Mutating a Minibinder Against a Nocardiopsis DUF6221 Protein

The target was a DUF6221 family protein from an unclassified Nocardiopsis: MTRTDPHLGRSGTSMTIVEFLNARLDEEQAVARKARPGPWHADGEGAKVLDGAGSPVVEAGGSPDTARHIARHHPERVLREVALRRRMIQEIDEYTRFSGKRLDGELARQVLGALAGAYSDHPDHRAEWTV

The starting design was an 81-residue minibinder: SNEGEITPEEIEENKELFEKIAEILVKKFVEKAKEEGESPEEIEEEAPKAYESYLKGLINLYKIFREAGEDLPEEFKNLLQ

Computed backbone of the complex, before any changes:
Amino acid sequence: MTRTDPHLGRSGTSMTIVEFLNARLDEEQAVARKARPGPWHADGEGAKVLDGAGSPVVEAGGSPDTARHIARHHPERVLREVALRRRMIQEIDEYTRFSGKRLDGELARQVLGALAGAYSDHPDHRAEWTV
Amino acid sequence: SNEGEITPEEIEENKELFEKIAEILVKKFVEKAKEEGESPEEIEEEAPKAYESYLKGLINLYKIFREAGEDLPEEFKNLLQ
């Protein structure tokens, strides 16, 4: 068995939870910025997802619930969610830098760990971040 | 209000939630302090300070979401389980 995980070839330091989260948010942002503009919506039969111009984005295999789910997560919504999570990370980072004591670290650990949990299936996720 | 920021009434509406979360965080802080060998006297001195710091941090995070026009973050609910 060989490891193919890119972080094993790094310059001798492990990835921090903030670095991990920002990388995941950068990836989500990049995908959303390249996607067909929203808002998206399911058609009347629920089999297709349409963009803001009414053009088909994807066919949802005959599942109205799947089409609705996909449409709900259109790029503008994803970008808003990314922006809020970046601010949350920034607030926690400022909070820990300002206080400087371990007394404050439990809030940061719980919040950042919860955010990282959304990516618990990512190969760079570390079990010690689980809260 | 001065800047159109979060009103005291909005903070008060969520005060009980923030207090419950801060209490959970203090319990985790105390458990870790005991595992690290801190004395009961040290923990009694530190715990109220940790509580106030956690409460302030939670309020600041809430302000960020409310300024963006969003409801309380899902992450706050996760802290309660």

The site was a largely helical surface where target Leu84, Met88, Ile92, Tyr95 and Leu107 offered nonpolar packing beside charged Arg87 and Glu91, while a loop presented Arg102 and Leu103. The binder's second helix made most of the starting contacts, supported by its first and third. The structures and binding outcomes described here were all computed rather than measured. Each trial mutated the parent sequence, meaning the best design up to that point.

In trial 1, G57T was expected to leave binding about as it was. In the binder's second helix, Gly57 had only grazed target Tyr95 and Leu107. Threonine packed against both, but binder Ser53 lost a backbone hydrogen bond with Tyr95, perhaps offsetting the gain. The mutation was not kept.

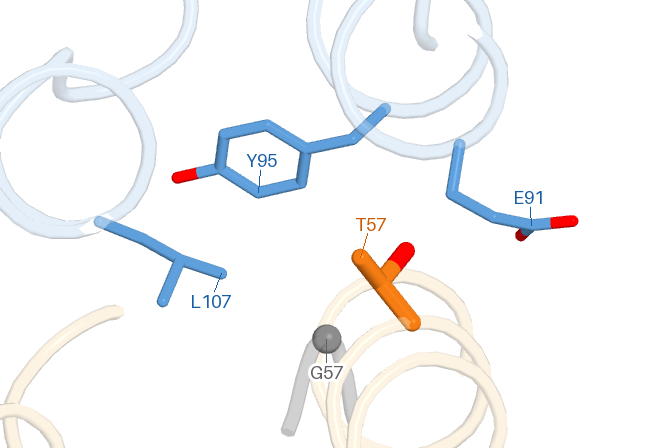
G57T is shown with the old residue in gray, the new in orange, and target Glu91, Tyr95 and Leu107 in blue. Each close-up shows one of several predicted models, with close polar atoms joined by dashes; some don't hold up in repeat predictions, and the text doesn't count them.

For E3L+S53E+Y54F in trial 2, the predicted verdict was an impaired binder. Binder Glu3 had lacked a steady partner, but in the second helix Ser53 had hydrogen-bonded to target Tyr95 and Asp104, and Tyr54 to the backbone of target Leu103. The variant could not be placed reliably. Glutamate may have repelled Asp104, and phenylalanine lacked the bonding hydroxyl.

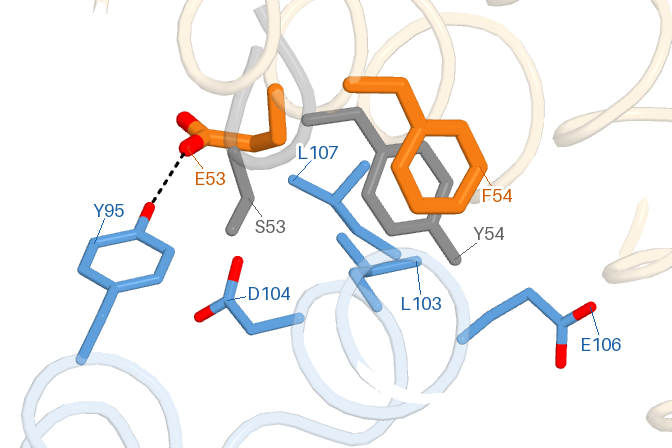
S53E and Y54F appear beside target Tyr95, Leu103 and Asp104.

Trial 3, Y54F+I64L+E67M, was modelled as a probable impairment. Besides removing the same hydroxyl, it reshaped binder Ile64, which had rested against target Arg87 and Glu91, and removed the charge by which binder Glu67 paired with Arg87. No dependable complex emerged to separate these effects.

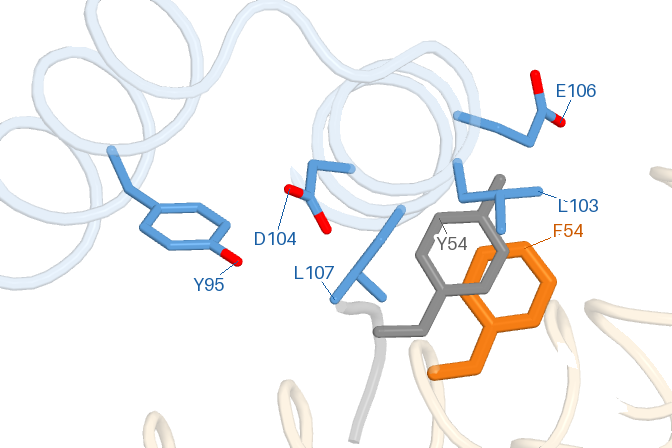
Y54F is drawn with target Leu103, Asp104, Glu106 and Leu107.

Trial 4 gave reason to expect that Y54W+L58K+E67D made binding weaker. The binder's placement became uncertain. Plausibly, tryptophan fitted poorly beside target Leu103, lysine brought charge where binder Leu58 had met target Leu107, or the shorter aspartate struggled to reach target Arg87.

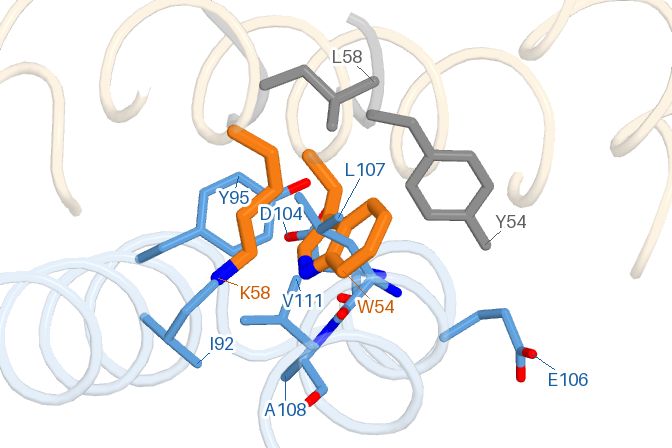
Y54W and L58K are overlaid on the earlier pose near target Tyr95, Asp104 and Leu107.

With L79Y in trial 5, predicted affinity declined from that of the parent sequence. Leu79, in the binder's third helix, had lain against target Gln110. Tyrosine may have been too bulky there, although no trustworthy pose showed this.

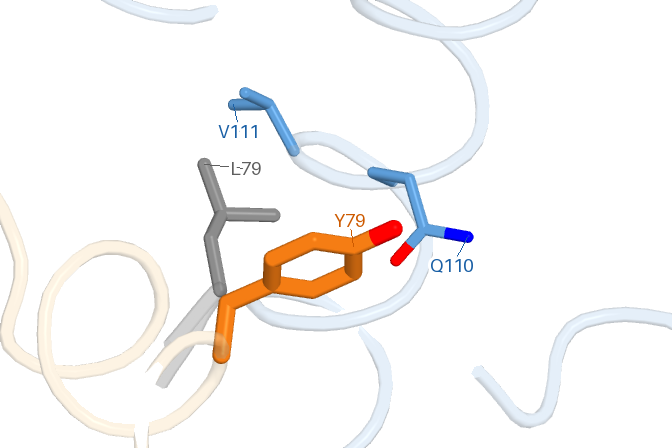
L79Y is overlaid on the earlier pose beside target Gln110 and Val111.

In trial 6, E36A+E46I+L61N was expected to weaken binding. Binder Glu36 had brushed target Arg102, Glu46 had contacted target Leu103, and Leu61 had nestled among target Met88, Glu91 and Ile92. The new contacts were unresolved, but polar asparagine in that mostly greasy patch was one possible cause.

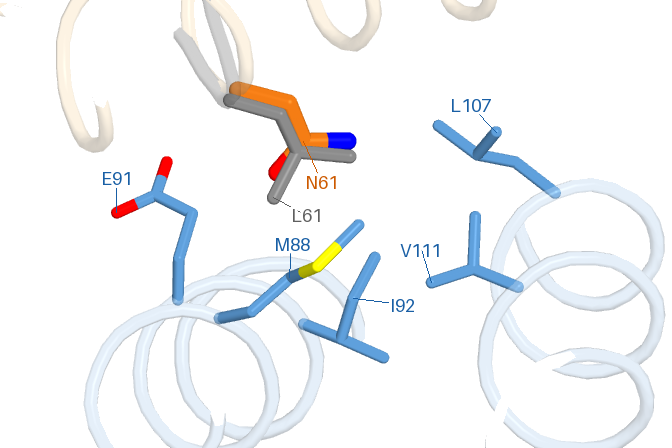
L61N is superimposed on the earlier pose with target Met88, Glu91 and Ile92.

The computed verdict on trial 7, K28E+E36A+E75D, was a poorer binder, with no settled position. Binder Lys28 had leaned on target Glu106 and Gln110, so reversing its charge may have caused repulsion. Shortening binder Glu75 could also have strained its salt bridge with target Arg85.

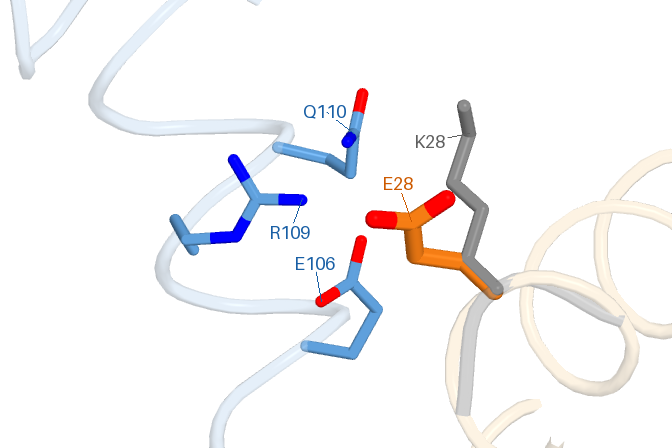
K28E is superimposed on the earlier pose with target Glu106, Arg109 and Gln110.

Y54F+I59F+E74Q, in trial 8, was a probable impairment by prediction, and yielded no reliable complex. Neither Ile59 nor Glu74 of the binder had steadily touched the target. Suspicion therefore fell on the lost Tyr54 hydroxyl, though the other mutations might have disturbed the fold.

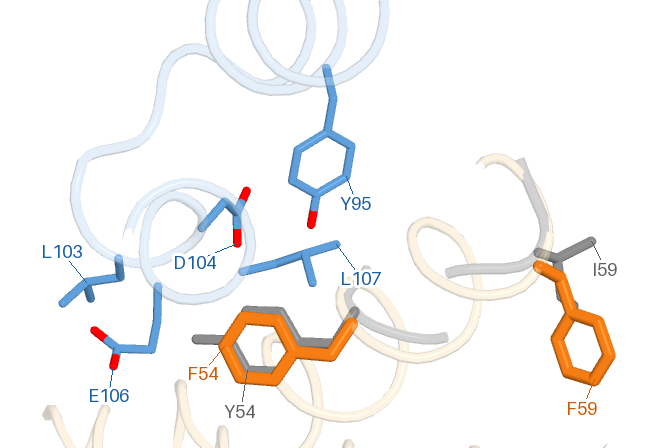
Y54F and I59F are shown with target Tyr95, Leu103 and Leu107.

In trial 9, there was reason to expect weaker binding from F29K. Phe29, in the binder's first helix, had packed against target Leu103, whereas the lysine variant had no clear pose. A flexible cation was presumably a poor substitute for a ring so near target Arg102.

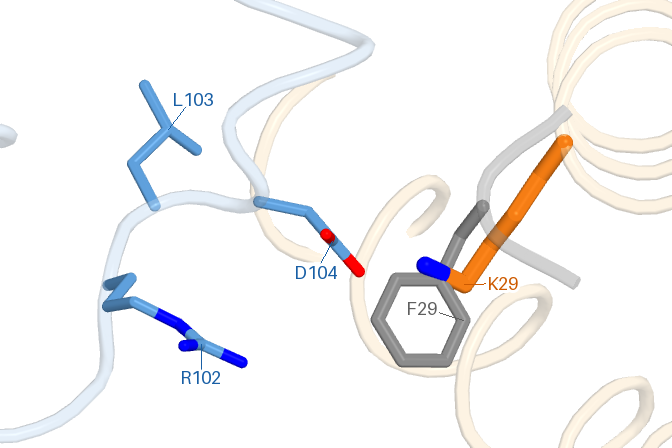
F29K appears beside target Arg102, Leu103 and Asp104.

With F29Y in trial 10, predicted affinity improved, and the variant became the parent sequence. Binder Tyr29 gave up the packing against target Leu103 and only skimmed Arg102, while binder Tyr54 gained a backbone hydrogen bond with target Tyr95. Some packing against target Gln110 and Leu84 was lost. An uncharged ring apparently suited position 29, but the contacts did not clearly explain the gain.

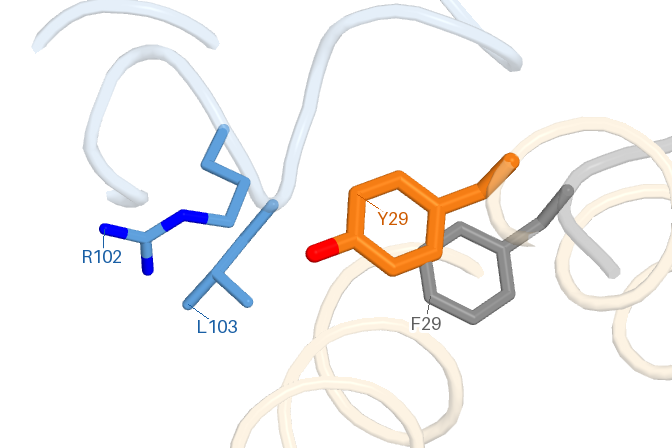
F29Y appears beside target Arg102 and Leu103.

In trial 11, I11L+K49E+Y54F was expected to weaken binding greatly, leaving no credible pose. Binder Ile11 had made no steady contact and Lys49 had scarcely reached target Leu103. The hydrogen bond from binder Tyr54 to the Leu103 backbone was again a plausible, though unisolated, loss.

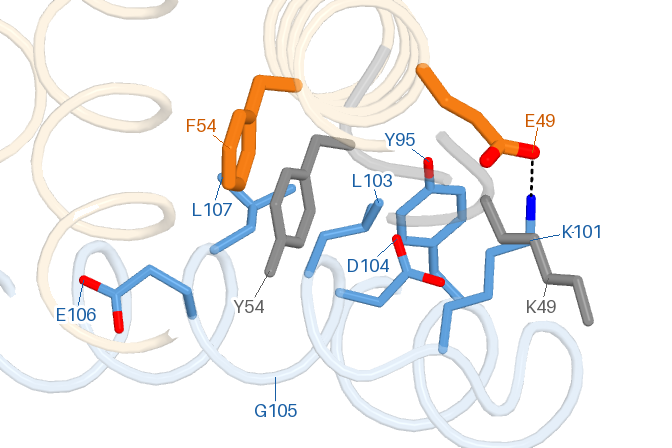
K49E and Y54F are drawn with target Lys101, Leu103 and Asp104.

For G57K in trial 12, the predicted verdict was an impaired binder that could not be positioned with confidence. The space between binder Gly57 and target Tyr95 and Leu107 had earlier tolerated threonine, but probably offered little to compensate a buried charge.

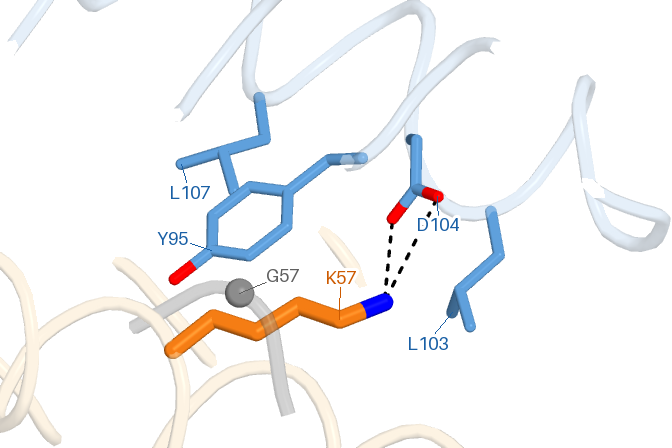
G57K is shown with target Tyr95, Asp104 and Leu107.

Trial 13, E70M, was modelled as a probable impairment, and a large one. Glu70, in a binder loop, had made only glancing contact with target Leu84, and the variant's placement was unresolved. So slight a contact did not explain the result.

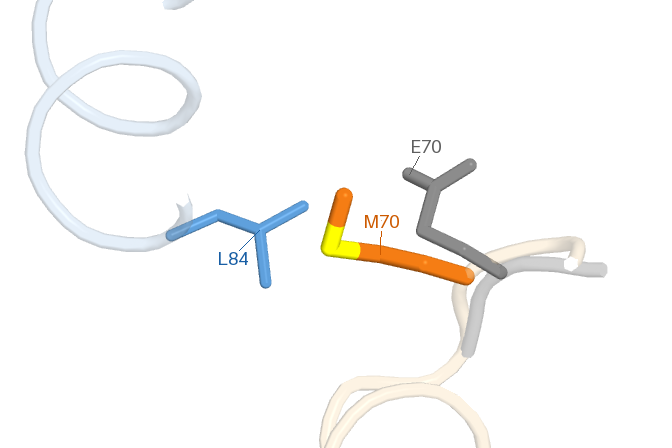
E70M is overlaid on the earlier pose beside target Leu84.

Trial 14 gave reason to expect that S53F+G57F+E70M made binding far stronger, and all three mutations entered the parent sequence. Binder Phe53 traded serine's hydrogen bonds to target Tyr95 for packing against Glu94, Tyr95 and Phe98. Binder Phe57 lay against target Glu91, Ile92 and Tyr95, where glycine had offered almost nothing. The pose shifted, bringing binder Tyr29 onto target Phe98 and Ser99, moving binder Lys28 from target Glu106 to Leu103, and separating binder Lys32 from the like charge of target Arg109.

Binder Met70 only grazed target Met88 and Leu115 and had fared badly alone. Burial of the two rings around Tyr95 was thus the likelier explanation, although neither was tested separately.

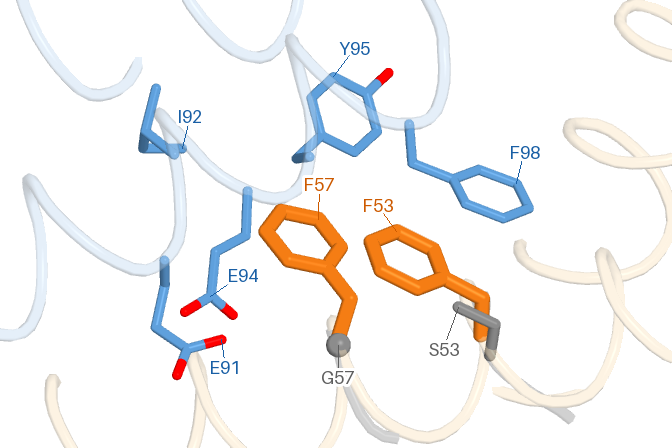
S53F and G57F are shown with target Glu91, Ile92, Tyr95 and Phe98, the old binder overlaid on the new pose.

With E3L in trial 15, predicted affinity hardly departed from that of the parent sequence, which was retained. In the shifted pose, binder Glu3 had formed a salt bridge with target Arg72, whereas leucine merely brushed Arg77. Binder Tyr29 also lost its contact with target Ser99. Neither interaction appeared essential.

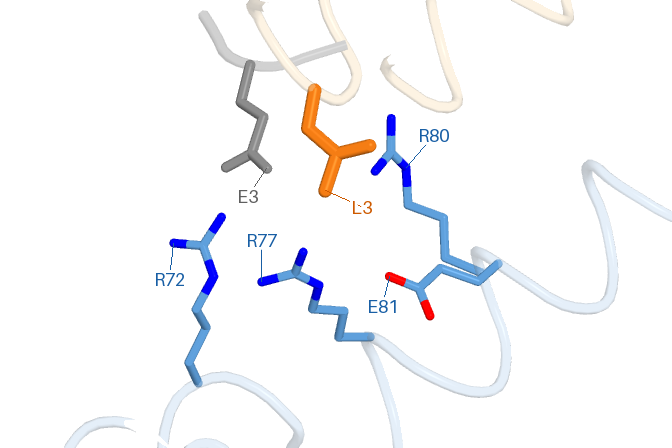
E3L appears with target Arg72, Arg77, Arg80 and Glu81.

In trial 16, F53L+F57L+A68I was expected to weaken binding greatly. Binder Leu53 kept only target Phe98, and Leu57 lost target Ile92, while Ile68 met target Leu84 as alanine had. Packing also fell away elsewhere, and a new hydrogen bond from binder Asn60 to target Glu91 did not compensate. The leucines were probably too small to replace the rings, though A68I could have contributed.

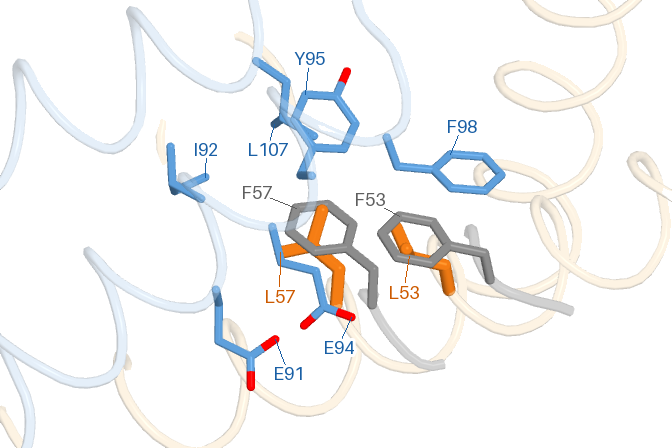
F53L and F57L are drawn with target Ile92, Glu94, Tyr95 and Phe98.

The computed verdict on trial 17, L61S+F65M+E75D, was an impaired binder. Binder Ser61 packed against target Met88, which leucine had only skimmed, but Met65 kept Met88 while losing phenylalanine's contact with target Val111. Binder Asp75 had no steady partner, whereas glutamate had reached target Leu107 and Gln110. These losses may have outweighed the packing gained elsewhere.

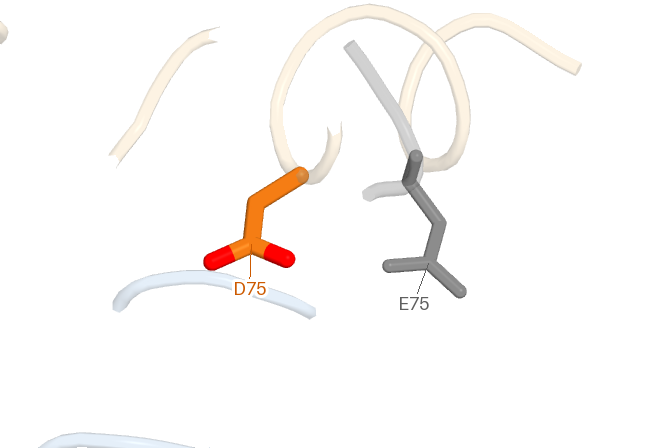
E75D is shown with the old binder overlaid on the new pose and no target residue near enough to draw.

The best design was that of trial 14, carrying F29Y+S53F+G57F+E70M. It had a confidently modelled interface and was predicted to bind far better than the start.

Its sequence was: SNEGEITPEEIEENKELFEKIAEILVKKYVEKAKEEGESPEEIEEEAPKAYEFYLKFLINLYKIFREAGMDLPEEFKNLLQ

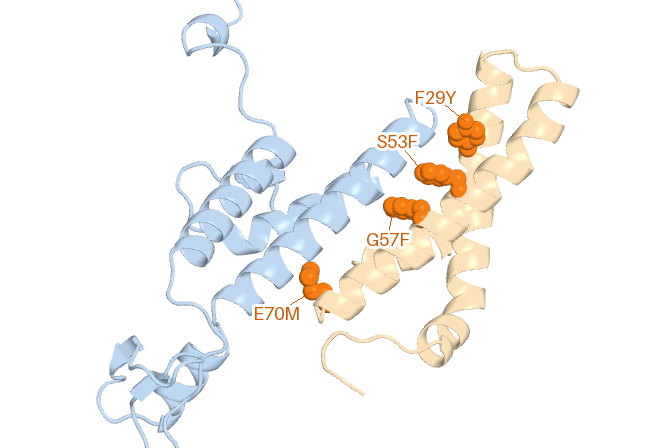
The final complex shows the target in pale blue, the binder in pale orange, and side chains changed from the start as orange spheres.

Against this target, the predictions favored an aromatic cluster. Binder Phe53 and Phe57 covered the target helix from Glu91 to Phe98, while Tyr54 and Tyr29 packed against target Phe98 and hydrogen-bonded to target Ser99 and Arg102, respectively. Nonpolar binder Ile64, Phe65 and Ala68 extended the interface over target Leu84 and Met88, and binder Leu25, Phe76 and Leu79 gathered around target Leu107. Acidic side chains completed it, with binder Glu36, Glu38 and Glu46 pairing with target Arg102, and binder Glu67 with target Arg87.

The predictions disfavored lysine at binder positions 29 and 57, tyrosine at 79, and Met70 without the two new phenylalanines. On the less direct evidence of combined mutations, they also favored keeping tyrosine at 54, leucine at 61 and the full length of glutamate at 75, and avoiding leucine in place of the rings at 53 and 57.